# Editing a nanobody against a DUF3788 domain-containing protein

Target, a DUF3788 domain-containing protein from Bacteroidota: MEAQMLLRDADIFPSDKILEEALGKNIHNVLLSFLEAVTNKEYGLVIEWRYYNDGKAWLGKAVYKKKTIFWLSVWEGFFKTSFFFTEKHLEAIAELDISETIKDEFAKAKTIGKLISMIFDVNKEDQLDDLLTVVRFKKSLK

Starting nanobody, numbered sequentially along the chain: EVQLVESGGGLVQAGGSLRLSCVASGIDLSFRYMAWYRQPPGNERDWVATIALAIIAYADSVKGRFTVSRDNAKNTLYLQMNSLEPEDTATYYCWDYSKDIWGQGTLVTVSS

Modelled complex:
């Protein structure tokens, strides 16, 4: 069943309150834990929210220095993180300490030109360890 | 029913420009992972350009000459093709990643 993308009003910035209203308390707490982890001193990411007219929704862009690490979007029932890799990263990703389900899905993913996406639909705290491992991996790439 | 329909192809002299359109029905194009491919006569389909979220990427052979864009009000994906060369002659297709749906194609012929 296809979920609905949220945060679609250009005049309403996705403040913490708006994010809680969109996701509900439980999933919003998971988002807060994730964002606190990736924006702390160790990870050093910055989240840049922007409204994109081509999709009529707010997206968060997680940036480390000048590199985009992942994209953040808000959906009914979860938040989504989207990472982009290329074929040269397949071997290294297969060796990451993350669930085999995620690795299997990535190995089977179709390319979009030269890009391969890795997507997390996140609604539970126990998904964060894998997600943070992928964040660190993406940060380490040149 | 989800459909993608390309248009805007035709005969153009080398150095010229064309804008291709891909009109979608049955889906909202917003933030969808989409791409343009082309199939030269007698050859396989080659990737041309990708738009995924806010990321845009191009094949080396078209970089700097082609621009992909999206107009959500018209539910349409565009490919602006400038400085066309005879080797750009092909049937051009738009493609939606998640539905794995192709349009029927629009022929572009570039004469010398």
């Amino acid at each position: 069943m296809e979920a609905q993308m949220l945060l679609r009003d250009a005049d309403i910035f996705p403040s913490d309150k708006i994010l809680e209203e969109a996701l509900g308390k439980n999933i919003h707490n998971v988002l807060l834990s994730f964002l606190e982890a990736v924006t702390n001193k160790e990870y050093g990411l910055v989240i840049e929210w922007r409204y994109y007219n081509d999709g009529k929704a707010w997206l968060g862009k997680a940036v480390y220095k000048k590199k985009t690490i992942f994209w953040l979007s808000v959906w009914e029932g979860f938040f989504k993180t989207s990472f982009f890799f290329t074929e040269k990263h397949l071997e290294a990703i297969a060796e990451l300490d993350i669930s085999e389900t995620i690795k299997d899905e990535f190995a089977k993913a179709k390319t979009i030109g030269k890009l391969i996406s890795m997507i997390f639909d996140v609604n539970k705290e126990d998904q964060l360890d894998d997600l943070l491992t992928v964040v660190r991996f993406k940060k380490s790439l040149k | 029913e989800v459909q993608l329909v390309e248009s805007g192809g035709g005969l153009v002299q080398a150095g010229g420009s064309l804008r291709l359109s891909c009109v979608a029905s049955g889906i909202d194009l917003s933030f969808r992972y989409m791409a343009w491919y082309r199939q030269p006569p007698g050859n396989e389909r080659d990737w041309v350009a990708t738009i995924a979220l806010a990321i845009i990427a191009y094949a080396d052979s078209v970089k700097g000459r082609f621009t992909v864009s999206r107009d959500n009000a018209k539910n349409t994906l565009y490919l602006q093709m400038n400085s066309l060369e005879p080797e750009d002659t092909a049937t051009y297709y738009c493609w939606d990643y998640s539905k794995d749906i192709w349009g029927q194609g629009t022929l572009v012929t570039v004469s010398s």

All structures and outcomes here were predicted by computation, and none was measured in an experiment.

## Step 1: A52N

A52N, in the binder's CDR2, sharply decreased predicted affinity. The alanine had rested against target F84, and with asparagine the complex could not be modelled reliably. A larger, polar side chain probably fitted poorly beside that aromatic ring. The starting design remained the running best.

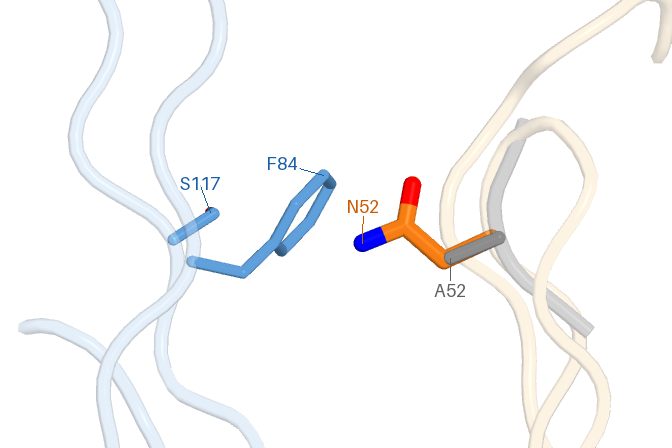
A52N near target F84 and S117, with the old side chain in gray, the new one in orange and target residues in blue. Dashes in these pictures mark polar contacts in a single prediction; the description keeps to bonds found in a majority of the models.

## Step 2: S30G

S30G, in CDR1, was predicted to be beneficial and became the running best. Serine had lain against target G55, whereas glycine only grazed D54 and G55. Elsewhere, binder A35 and W95 gained contact with target I112 as binder Y33 lost it, and binder R70 reached target D54. Glycine's small size and flexibility may have let the nanobody settle differently.

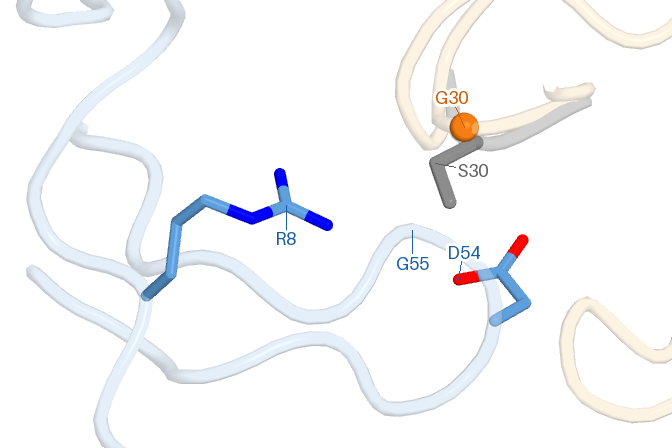
S30G with target R8, D54 and G55.

## Step 3: Y33F and S98K

With Y33F in CDR1 and S98K in CDR3, predicted affinity increased, and both were carried forward. Tyrosine had touched target F84 and S117, while phenylalanine touched F84, I112 and I119. Dropping the hydroxyl plausibly suited this hydrophobic patch, though neither edit was tried alone. Position 98 had no consistent target contact before or after, and binder Y97 lost a backbone hydrogen bond to target K110.

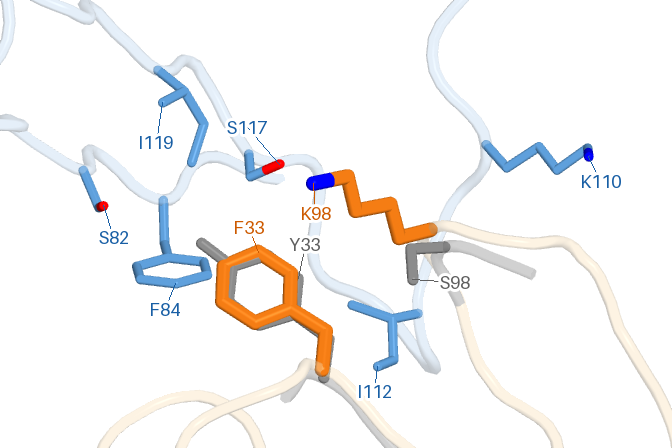
Y33F and S98K with target F84, K110, I112 and I119.

## Step 4: M34E, A52E and Y97W

M34E, A52E and Y97W came out far behind the running best in the prediction. Binder M34 had brushed target I112, A52 had met F84, and Y97 in CDR3 had lain against K110 and I112. The variant gave no trustworthy complex to inspect. Position 34 usually points into a nanobody's core, so either glutamate may have put charge in nonpolar surroundings, and tryptophan may have been too bulky.

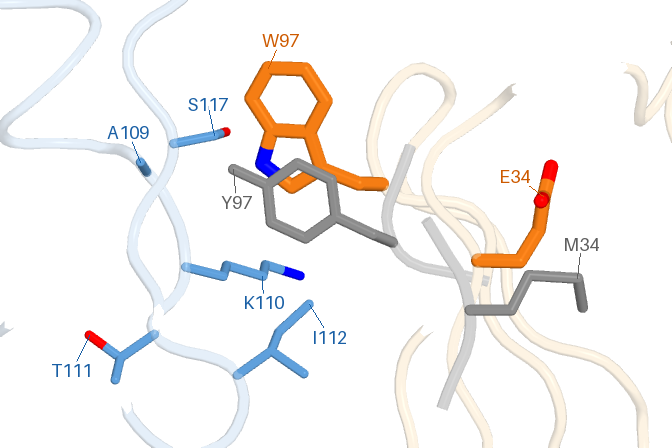
Y97W and M34E with target K110, T111 and I112.

## Step 5: A54G and Y97H

Predicted affinity was much lower with A54G, in CDR2, and Y97H. Alanine had contacted target Y52 and W71, but glycine kept only a faint touch on W71. Histidine retained the contacts with target K110 and I112 and hydrogen-bonded to the K110 backbone, while binder I55 gained target L115. Lost nonpolar surface at either edited position may have outweighed those gains.

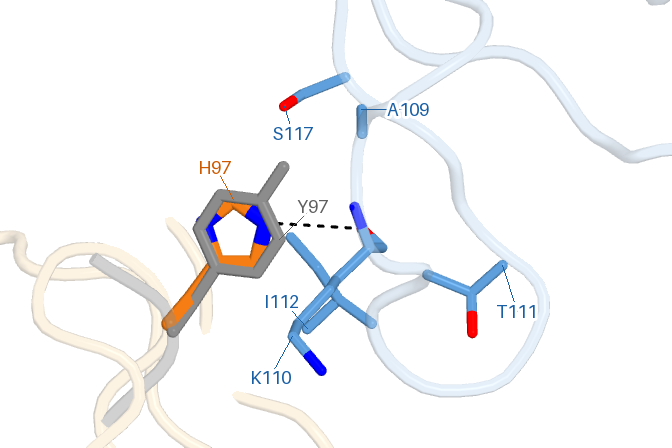
Y97H with target K110, T111 and I112.

## Step 6: I51K and I55V

The CDR2 pair I51K and I55V was predicted to be deleterious and was dropped. Lysine formed a salt bridge with target D54, which isoleucine had hardly reached, and valine preserved the contacts with target W71 and F84. These contacts did not explain the decline. One possibility is that I51, normally tucked into the nanobody fold, was a costly place for a charge.

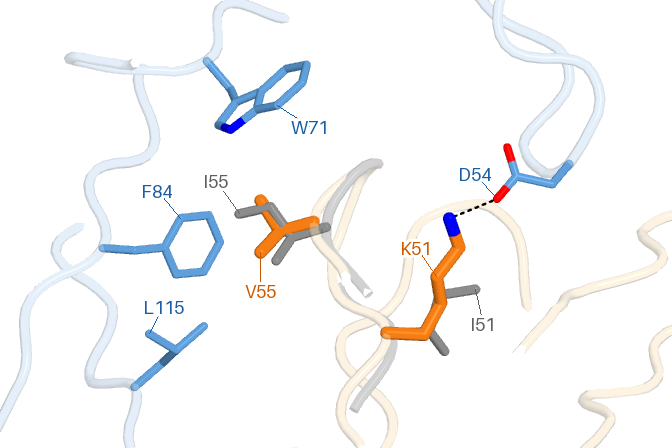
I55V and I51K with target D54, W71, F84 and L115.

## Step 7: Y97T and D100Q

Y97T and D100Q, both in CDR3, caused a large decrease in predicted affinity. The tyrosine had covered target K110 and I112, and the aspartate had made a salt bridge with K110. No dependable binding arrangement emerged for the variant. Removing both the ring and the negative charge probably left too little to hold this target loop.

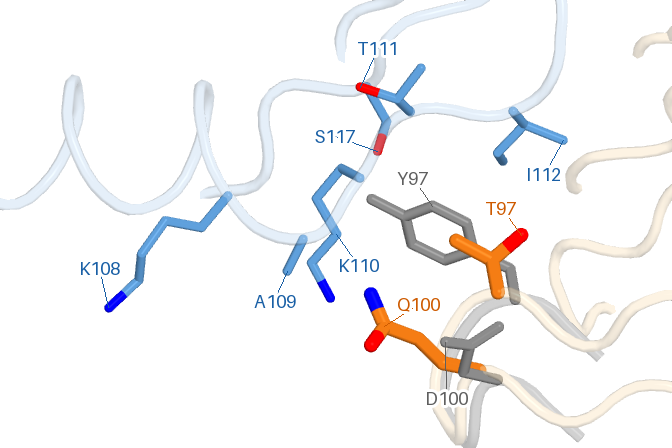
Y97T and D100Q with target K110, T111 and I112.

## Step 8: G30A and Y97F

G30A with Y97F also fell far behind in the prediction. Alanine lightly touched target M5, R8 and G55, where glycine had skimmed D54 and G55, and phenylalanine kept the contacts with K110 and I112. Binder R32 gained a salt bridge with target E2, but binder W47 lost target K114 and binder T50 lost its hydrogen bond to the I112 backbone. Either the added methyl or the missing hydroxyl could have shifted the fit.

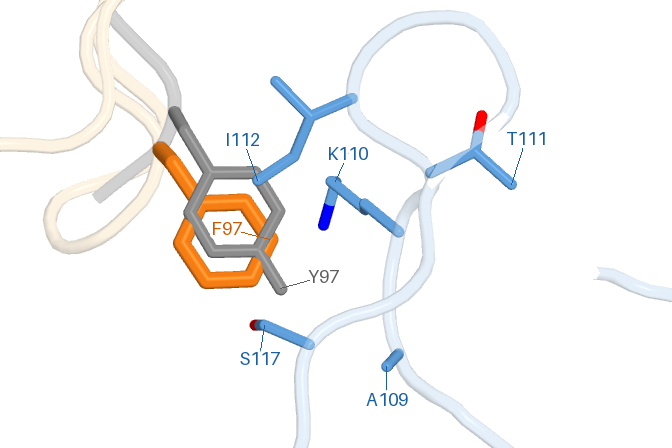
Y97F with target K110, T111 and I112.

## Step 9: A54M and I55V

Predicted affinity was higher with A54M and I55V, which joined the running best. Methionine kept alanine's contacts with target Y52 and W71 and added D54, while valine still met W71 and F84. Binder F31 also reached target D54, and binder N72 hydrogen-bonded to the target N53 backbone, although binder K63 came near the like-charged target K114.

I55V had also appeared in step 6, so its partner edit mattered. Methionine's flexible, nonpolar chain plausibly filled the space beside the aromatic rings, but valine's own contribution remained unknown.

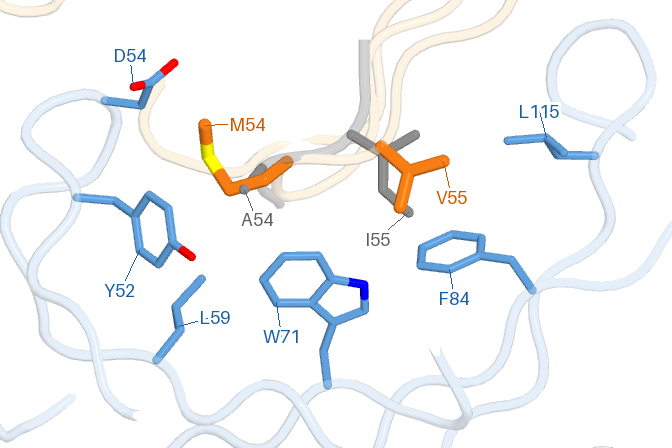
A54M and I55V with target Y52, D54, W71 and F84.

## Step 10: G30R, W95Q and K98R

Combining G30R with the CDR3 edits W95Q and K98R was predicted to be strongly deleterious. In the running best, G30 sat lightly by target D54 and G55, W95 leaned on I112, and K98 now formed a salt bridge with E2. The variant could not be placed with confidence. Since arginine preserved the charge at 98, crowding at 30 or loss of the tryptophan ring seemed likelier causes.

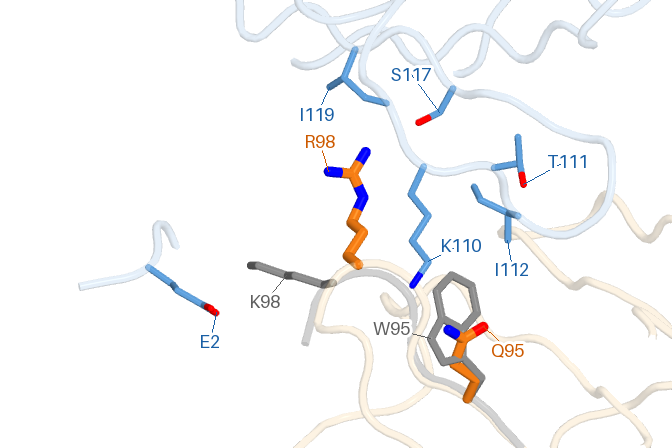
K98R and W95Q, overlaid on the earlier design's pose, with target E2, K110 and I112.

## Step 11: D28T, L29V and I56L

D28T and L29V in CDR1, with I56L in CDR2, came out ahead in the prediction and were kept. None of these positions had a lasting target contact before or after, so the effect was presumably indirect, perhaps through loop shape. Binder F31 gained a backbone hydrogen bond to target D54, binder A57 reached target L115, and binder L53 exchanged target F84 for L59. The hydrogen bond from binder N72 to target N53 disappeared.

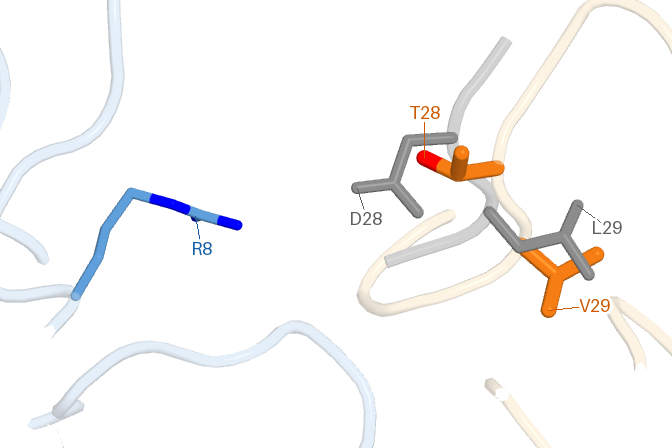
D28T and L29V with target R8.

## Step 12: F33T, L53K and Y97W

Predicted affinity decreased steeply with F33T, L53K and Y97W, leaving the running best unchanged. Binder F33 had contacted target F84, I112 and S117, L53 had contacted L59 and W71, and Y97 had contacted K110 and I112. No credible complex was obtained. Shrinking one hydrophobic contact, charging another and enlarging a third could each have contributed.

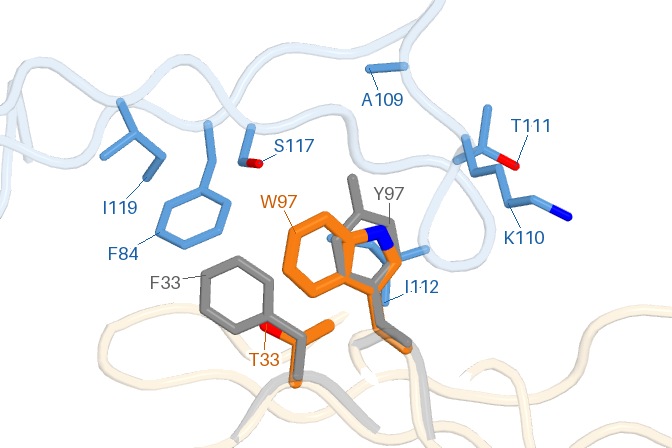
Y97W and F33T, overlaid on the earlier design's pose, with target F84, K110, I112 and S117.

## Step 13: G30N and K98V

G30N and K98V gave a much lower predicted affinity. Asparagine made fuller contact with target G55 than glycine had, but valine gave up the salt bridge with target E2. Binder Y37, in the framework, also lost its hydrogen bond to the target G113 backbone. The missing charge pair, a less flexible CDR1 or both may have been responsible.

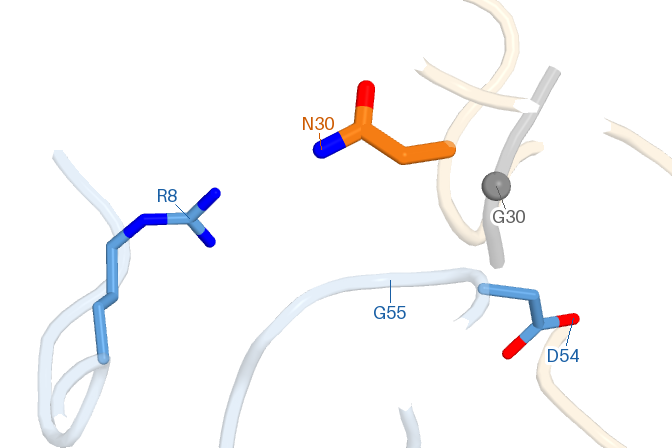
G30N with target R8, D54 and G55.

## Step 14: F33V and Y97L

F33V with Y97L was predicted to be highly deleterious. Valine retained target I112 but lost F84 and S117, while leucine still touched K110 and I112. Binder L53 regained target F84 and binder D60 formed a salt bridge with target K114, but the Y37 hydrogen bond was lost again. Hydrophobicity alone apparently could not replace the reach and flat shape of the two rings.

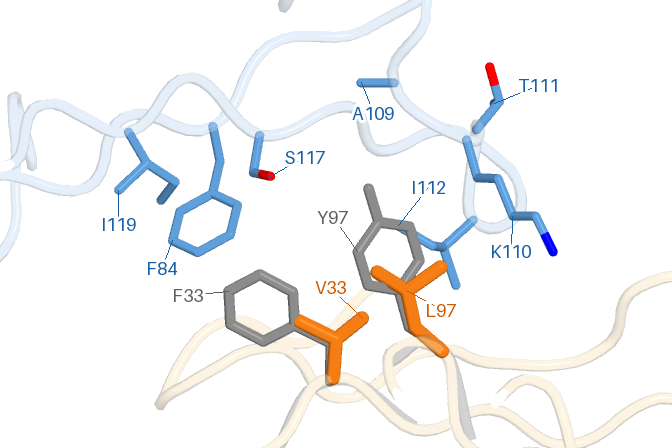
Y97L and F33V with target F84, K110, I112 and S117.

## Step 15: L53P

L53P, in CDR2, put the design far behind in the prediction. Leucine had nestled against target L59 and W71, and the proline variant yielded no convincing complex. Proline probably sacrificed that contact and may also have distorted the loop by restricting its backbone.

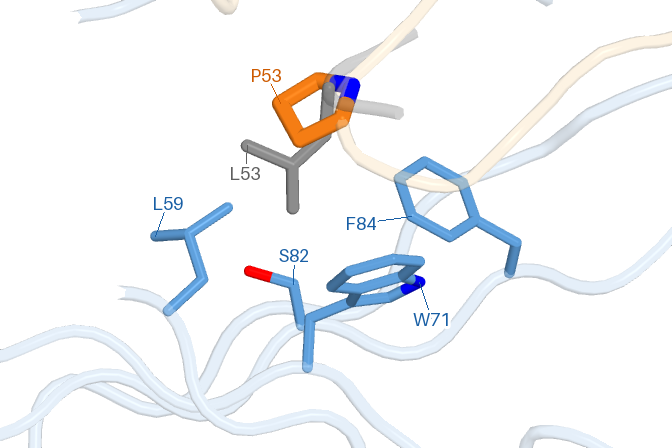
L53P, overlaid on the earlier design's pose, with target L59, W71 and F84.

## The resulting design

The overall best came from step 11 and carried D28T, L29V, S30G, Y33F, A54M, I55V, I56L and S98K. Its predicted affinity was far higher than the starting design's, and its interface was modelled with confidence.

Final sequence: EVQLVESGGGLVQAGGSLRLSCVASGITVGFRFMAWYRQPPGNERDWVATIALMVLAYADSVKGRFTVSRDNAKNTLYLQMNSLEPEDTATYYCWDYKKDIWGQGTLVTVSS

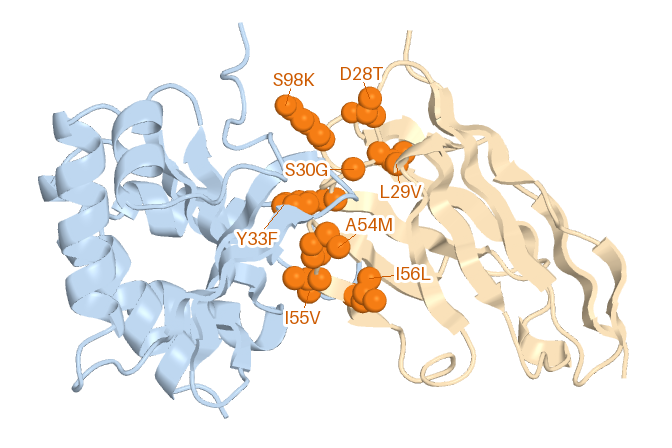
The final complex, with the target in pale blue, the binder in pale orange and side chains differing from the start as orange spheres.

## What this target wants from a binder

The predictions favored nonpolar coverage of the target's strands. Binder F31 spanned target Y52, A57 and L59, and F33 met F84 and I112. In CDR2, a small A52 sat against target F84, L53 and M54 surrounded W71, and V55 touched both.

Along the target loop from K110 to K114, the favored design placed binder W47, W95 and Y97, with Y37 and T50 hydrogen-bonding to the target backbone. Binder R70, K98 and D100 supplied opposite charges for target D54, E2 and K110, respectively.

The clearest changes to avoid, each tried alone, were asparagine at binder position 52 and proline at 53. The predictions also favored keeping G30, a ring at 33 and tyrosine at 97, and avoiding new charges at 34 and 51 to 53. Apart from glycine's advantage over serine at 30, those preferences rested on combined edits and were less certain.